User: A valine on a beta strand, flanked along the chain by arginines, marks this site on a DUF3168 domain-containing protein from Hyphomicrobiales.

Target: MSHDAGSQLLAALRARLVADAALEALLGGPGRIHDGPPRDAALPYLAIDTVAGRPIGGVGLDLVEHEIVVSAWSRAGGKREALALADRVDLSLAETPPAPAGHRLVSLRLDRRDARLARDRVTAIATLTFRAVTEAP

Starting minibinder: EDEYVRKKNFKELKKVKNKRAERAYEEMLREYVKAKKSGIKAEFQVTIVDGRIYIILQYGGKILVRAFNV

The predicted pose of the binder on its target:
């Protein structure tokens, strides 16, 4: 149950972001949103990961809390593009929350947002950490 | 901010006219206040999704959740 909830949430979150035309335009085309870190992906791109789900429901409640990390990677110079991508991701999910199959999305909130340069001092990474709660009917 | 969100959530809860949900809200609010007085980081939320009310209190590594159909 909790393992399935995380998989469905990740799939729904990816599907939502893939369907966002404004986000696709900022990314420069399709095929830029990946499940986990890609090895040889064209920049800019987004990577989505589900860290872990933990059951939080009591008797008769199949509720799972999830931590989800979305990162935006860019080499356009400085952090501006990565941050713009992160901002669009946050807005996209607020406008149209993901719909995980076989589950109800109870809440989705942004917990943390930061940005940094990678070791090469050229690649910028903006990271969003979301907290979500799902219920299995 | 916190007080505003709590008042808004309570008003929405009252409109649903579910005595069990109101009782659960009051019990969990008391636990939330107790945690805050003890200096424990706590979060308290009420949300309504697809005709179901969720009351969620997180504090000190513990989670208390109640849900009711409307």

How do they meet?

Expert: The binder's sheet covers that valine, target Val106, and nearby Ile56 and Leu63, with charged residues around them. All structures and outcomes here are computed, not measured.

User: The first candidate changes the binder with T47M and V65W. Thr47 touches target Val106, and Val65 touches target Ile56 and Leu63. What happens?

Expert: It is predicted to bind worse, with no reliable pose. The larger side chains may crowd the interface.

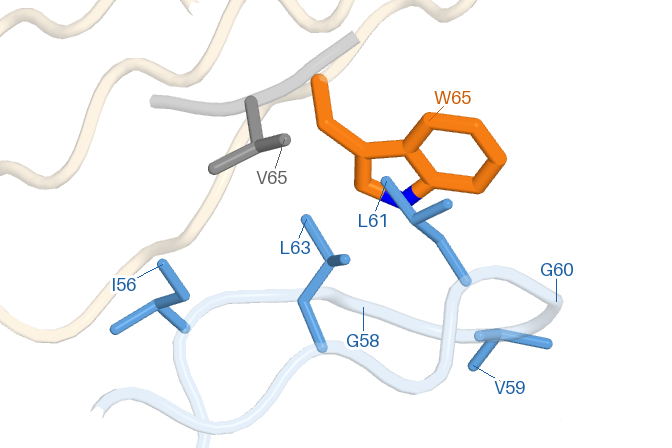
V65W near target Ile56 and Leu63, with the old side chain gray, the new orange and target residues blue. These views use one predicted model apiece and draw its polar contacts as dashes; some don't hold up in repeat predictions, and the text doesn't count them.

User: What about V65I, at that same spot, with R66H, where the arginine has no lasting contact?

Expert: The prediction is about level. Isoleucine keeps valine's contacts, so a small addition seems tolerated. The change is not kept.

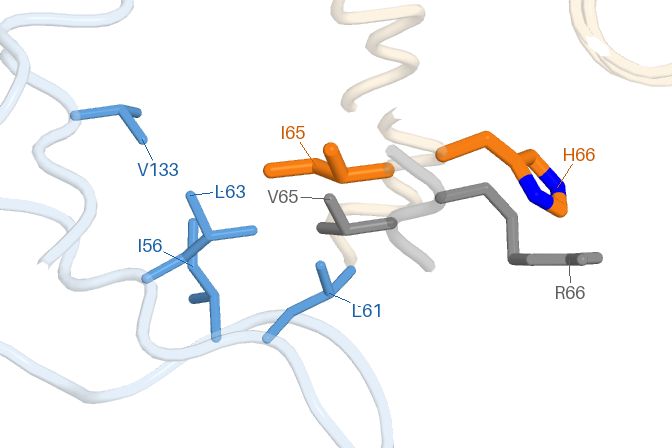
V65I and R66H, with target Ile56 and Leu63.

User: Next are E43R, Y54D, Q58R and I63V. Glu43 pairs with target Arg109 and Arg131, Tyr54 contacts Leu63, Arg104, Val106 and Glu135, Gln58 grazes Glu65, and Ile63 touches Ile56.

Expert: This scores below the start and finds no dependable pose. Losing the tyrosine ring or adding arginines near the target's own could be responsible.

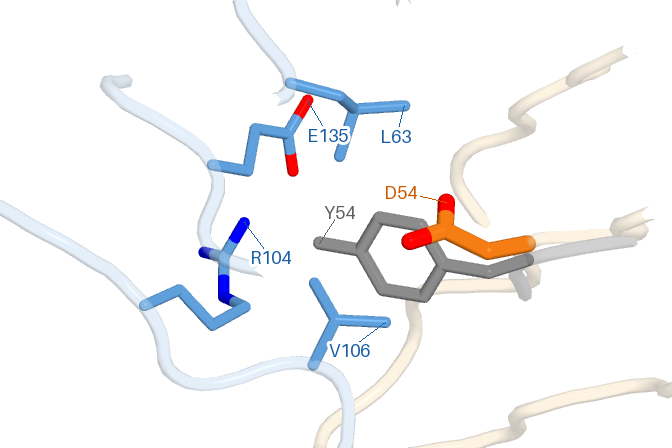
Y54D overlaid near target Val106 and Glu135.

User: And Q45G with I56L? The old residues only brush target Ser107 and Val106, respectively.

Expert: Predicted binding hardly moves, so the start stays. Leucine packs against Val106 while glycine touches nothing steadily; their effects may be small or may cancel.

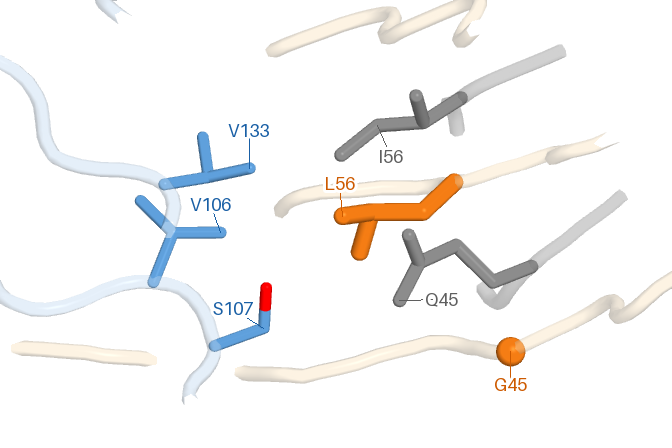
I56L and Q45G, with target Val106 and Ser107.

User: Y25F and Q58S? Tyr25 makes no steady contact, and Gln58 skims target Arg54, Glu65 and Arg131.

Expert: It ties with the start in the prediction and is dropped. Neither new residue engages the target, suggesting the glutamine contributes little.

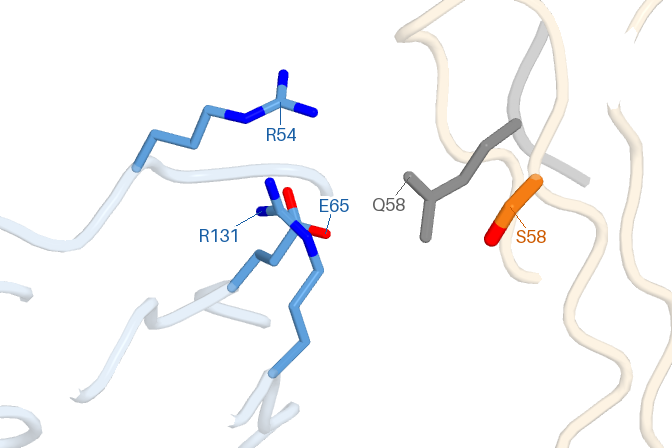
Q58S near target Arg54, Glu65 and Arg131.

User: How about E43L, Q45V, R52Y and R66L? Glu43 and Arg52 form salt bridges, the latter to target Glu135; Gln45 grazes Ser107, and Arg66 is free.

Expert: This is a poorer predicted binder, without a trustworthy pose. Removing those charge pairs may be the cost.

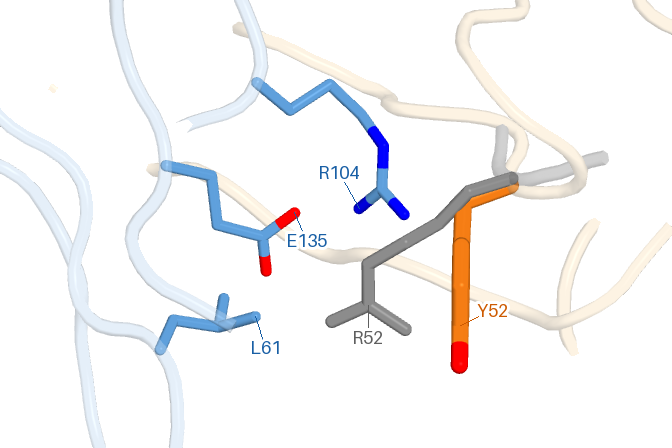
R52Y overlaid near target Arg104 and Glu135.

User: Now E43H and Q58W, replacing the glutamate paired with target Arg109 and Arg131 and the glutamine skimming Glu65?

Expert: It is predicted to bind far more tightly and becomes the best design so far. Both rings pack against target Arg109, and tryptophan hydrogen-bonds to Glu65. Binder Lys41 also pairs with target Asp111, and binder Gln45 bonds to Ser107. Aromatic rings probably suit arginine's flat charged group, though neither change is isolated.

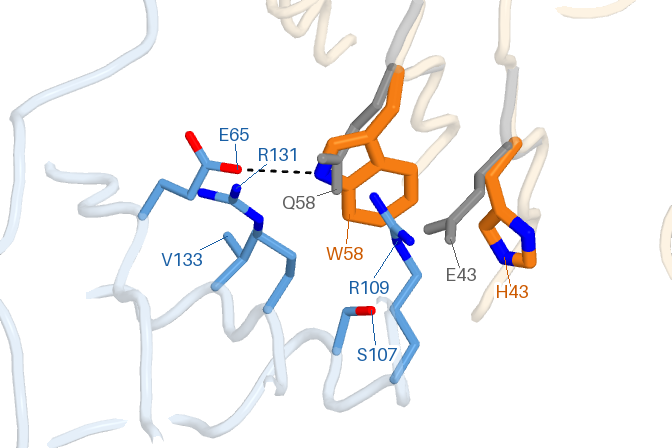
Q58W and E43H, with target Glu65 and Arg109.

User: On that background, D2I, I56L, L64Y and R66E? Only binder Ile56 reaches the target, lightly, at Val106 and Ser107.

Expert: It comes out ahead in the prediction, and all four carry forward. Leu56 packs against target Val106 and Val133, and His43 gains a hydrogen bond to Arg109. Better hydrophobic filling is plausible, but I56L brought no gain earlier, so context or the other changes may matter.

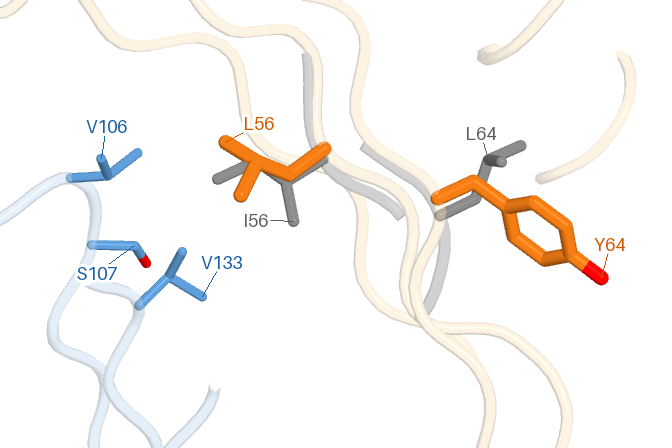
I56L and L64Y, with target Val106 and Val133.

User: Then K41P, T47A, L56I and I63W? Lys41 pairs with target Asp111, Thr47 and Leu56 touch Val106, Leu56 also Val133, and Ile63 touches Ile56.

Expert: It is predicted to bind more weakly. Trp63 adds packing and a bond to target Glu65, but Trp58 loses its own bond there. The Asp111 pairing disappears and packing at positions 47 and 56 thins, which probably outweighs the additions.

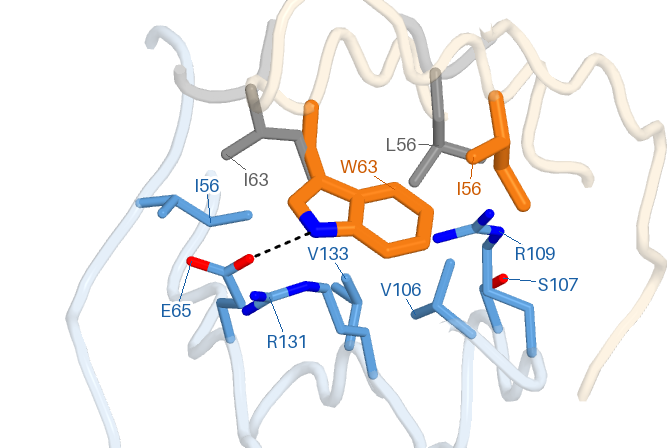
I63W and L56I, with target Ile56, Glu65 and Val133.

User: Q45A, V49I, R52Y and A67V? Gln45 bonds to target Ser107, Val49 touches Arg104, Arg52 pairs with Glu135, and Ala67 grazes Leu61.

Expert: This comes out behind in the prediction. Ile49 and Tyr52 lie against target Arg104, but the Ser107 bond and Glu135 salt bridge vanish, likely costing more than packing repays.

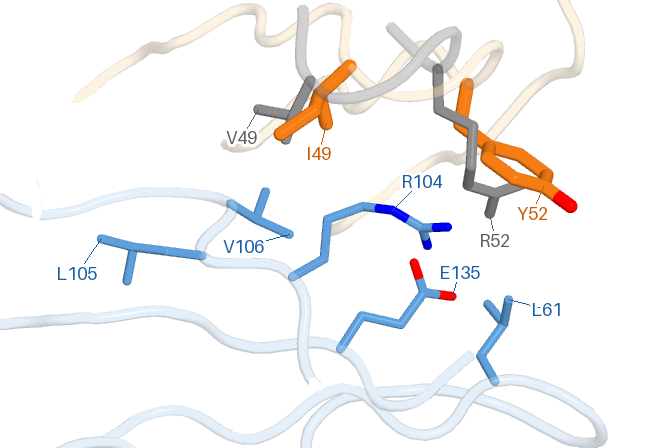
V49I and R52Y, with target Arg104 and Glu135.

User: What of Q45E, D50A, R52H and Y54W? Gln45 bonds to target Ser107, Asp50 pairs with Arg104, Arg52 and Tyr54 hold Glu135, and Tyr54 covers Val106.

Expert: It scores far below the best design so far, with no credible pose. Replacing both partners of Glu135 is a possible cause.

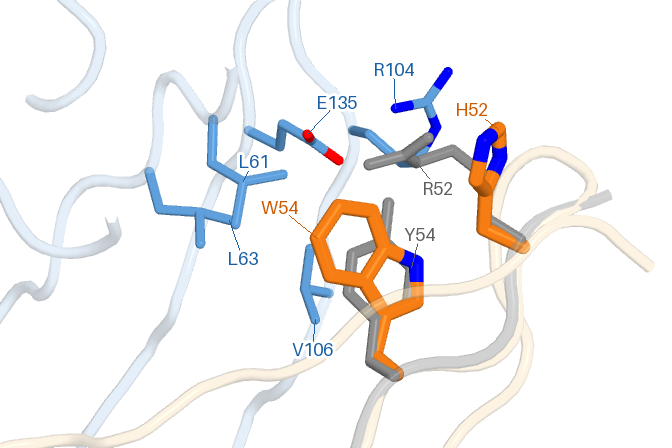
Y54W and R52H overlaid near target Val106 and Glu135.

User: D50N, R52I, Y54E and K62S alter the same Arg104 and Glu135 partners, plus a lysine brushing target Arg54. The result?

Expert: It is predicted to bind far worse, and its placement is uncertain. A glutamate at position 54 may repel target Glu135 and cover Val106 poorly.

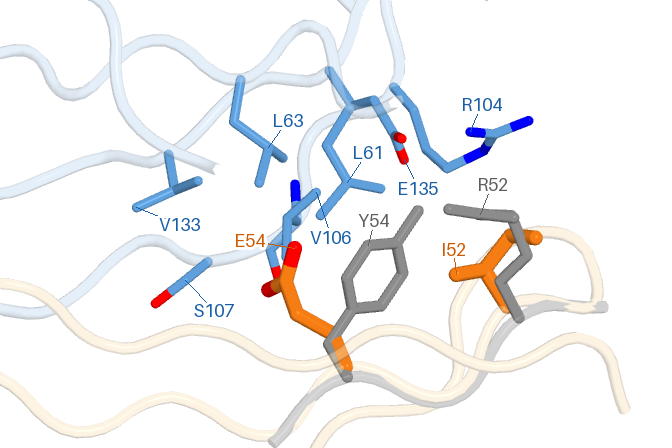
Y54E and R52I overlaid near target Val106 and Glu135.

User: R52D with I63S? The old residues meet target Glu135 and Ile56, respectively.

Expert: It is a much poorer predicted binder, lacking a settled pose. Aspartate would put like charges together, and serine offers little hydrophobic surface; either could hurt.

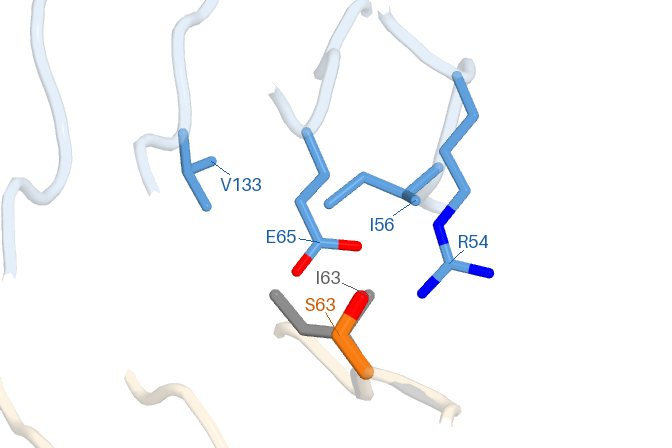
I63S overlaid near target Ile56.

User: L56Y and V65L? Binder Leu56 sits on target Val106 and Val133, and binder Val65 on Leu63.

Expert: It falls far behind in the prediction. Leu65 keeps its contact, but Tyr56 holds only Val133, and hydrogen bonds to target Arg54, Glu65 and Arg109 disappear. The extra bulk may shift the sheet.

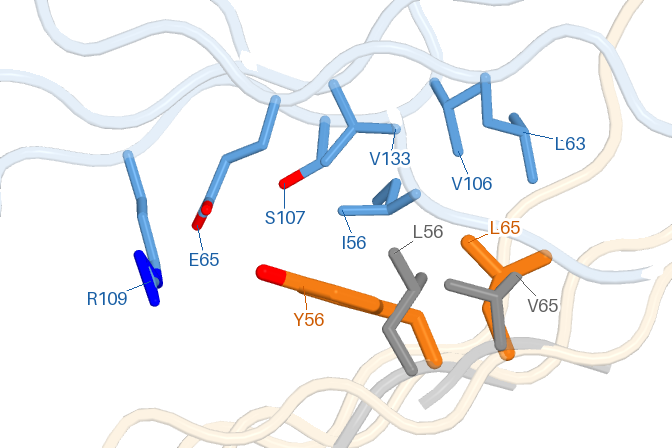
L56Y and V65L, with target Leu63, Val106 and Val133.

User: H43F and D50G? His43 packs against and bonds to target Arg109, while Asp50 pairs with Arg104.

Expert: Predicted binding is about unchanged, and neither is kept. Phenylalanine still lies against Arg109, while glycine scarcely reaches Arg104. The lost hydrogen bond and salt bridge appear dispensable.

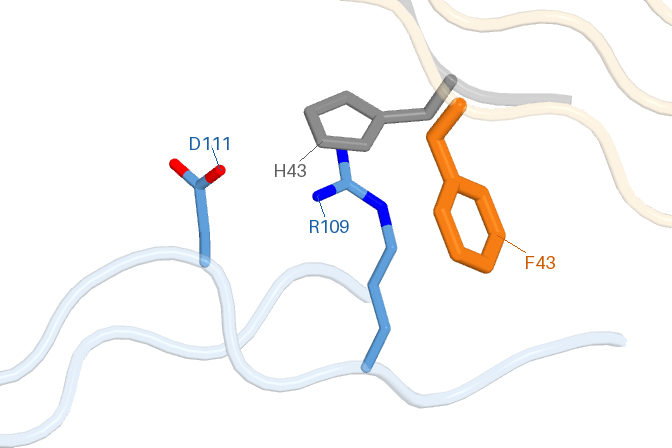
H43F near target Arg109 and Asp111.

User: And E1S, Q45E, D50R and I63V? Glu1 is free, Gln45 bonds to target Ser107, Asp50 pairs with Arg104, and Ile63 touches Ile56.

Expert: It is predicted to bind better and is kept. Glu45 and Val63 preserve their contacts. Although Arg50 brings like charge near target Arg104, it and Val49 form backbone hydrogen bonds there, and Thr47 trades packing for a bond to Val106's backbone. These bonds may explain the gain, but no single change can be credited.

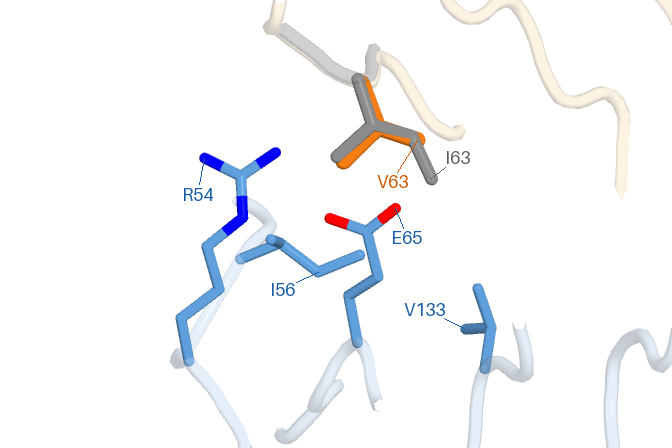
I63V near target Ile56.

User: Which design is best overall?

Expert: That last candidate, predicted to bind far better than the start: SIEYVRKKNFKELKKVKNKRAERAYEEMLREYVKAKKSGIKAHFEVTIVRGRIYILLWYGGKVYVEAFNV

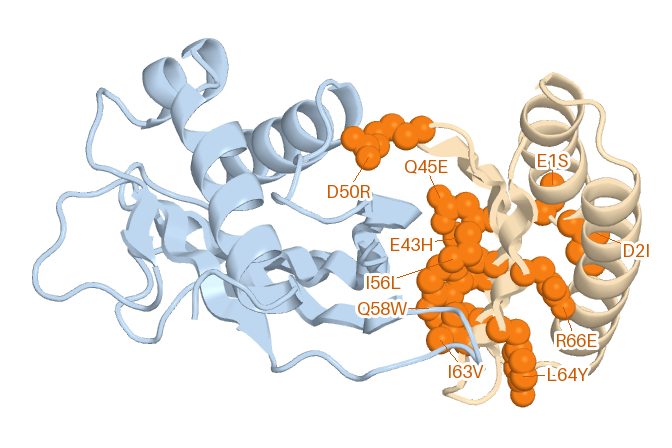
The final complex, target pale blue and binder pale orange, with changed side chains as orange spheres.

User: What does this target want?

Expert: The predictions favor rings at binder positions 43 and 58 against target Arg109, with Trp58 bonding to Glu65. They favor moderate aliphatic side chains at binder 56, 63 and 65 over target Val106, Val133, Ile56 and Leu63. Binder Arg52 and Tyr54 hold target Glu135, and every candidate replacing either scores lower, though always alongside other changes.

The favored design also has a hydrogen-bonding side chain at 45 for target Ser107, Lys41 for Asp111, and backbone bonds to Arg104, where a salt bridge seems optional. The predictions argue against acids at binder 52 or 54, serine at 63, and bulky aromatics at 56, 63 or 65.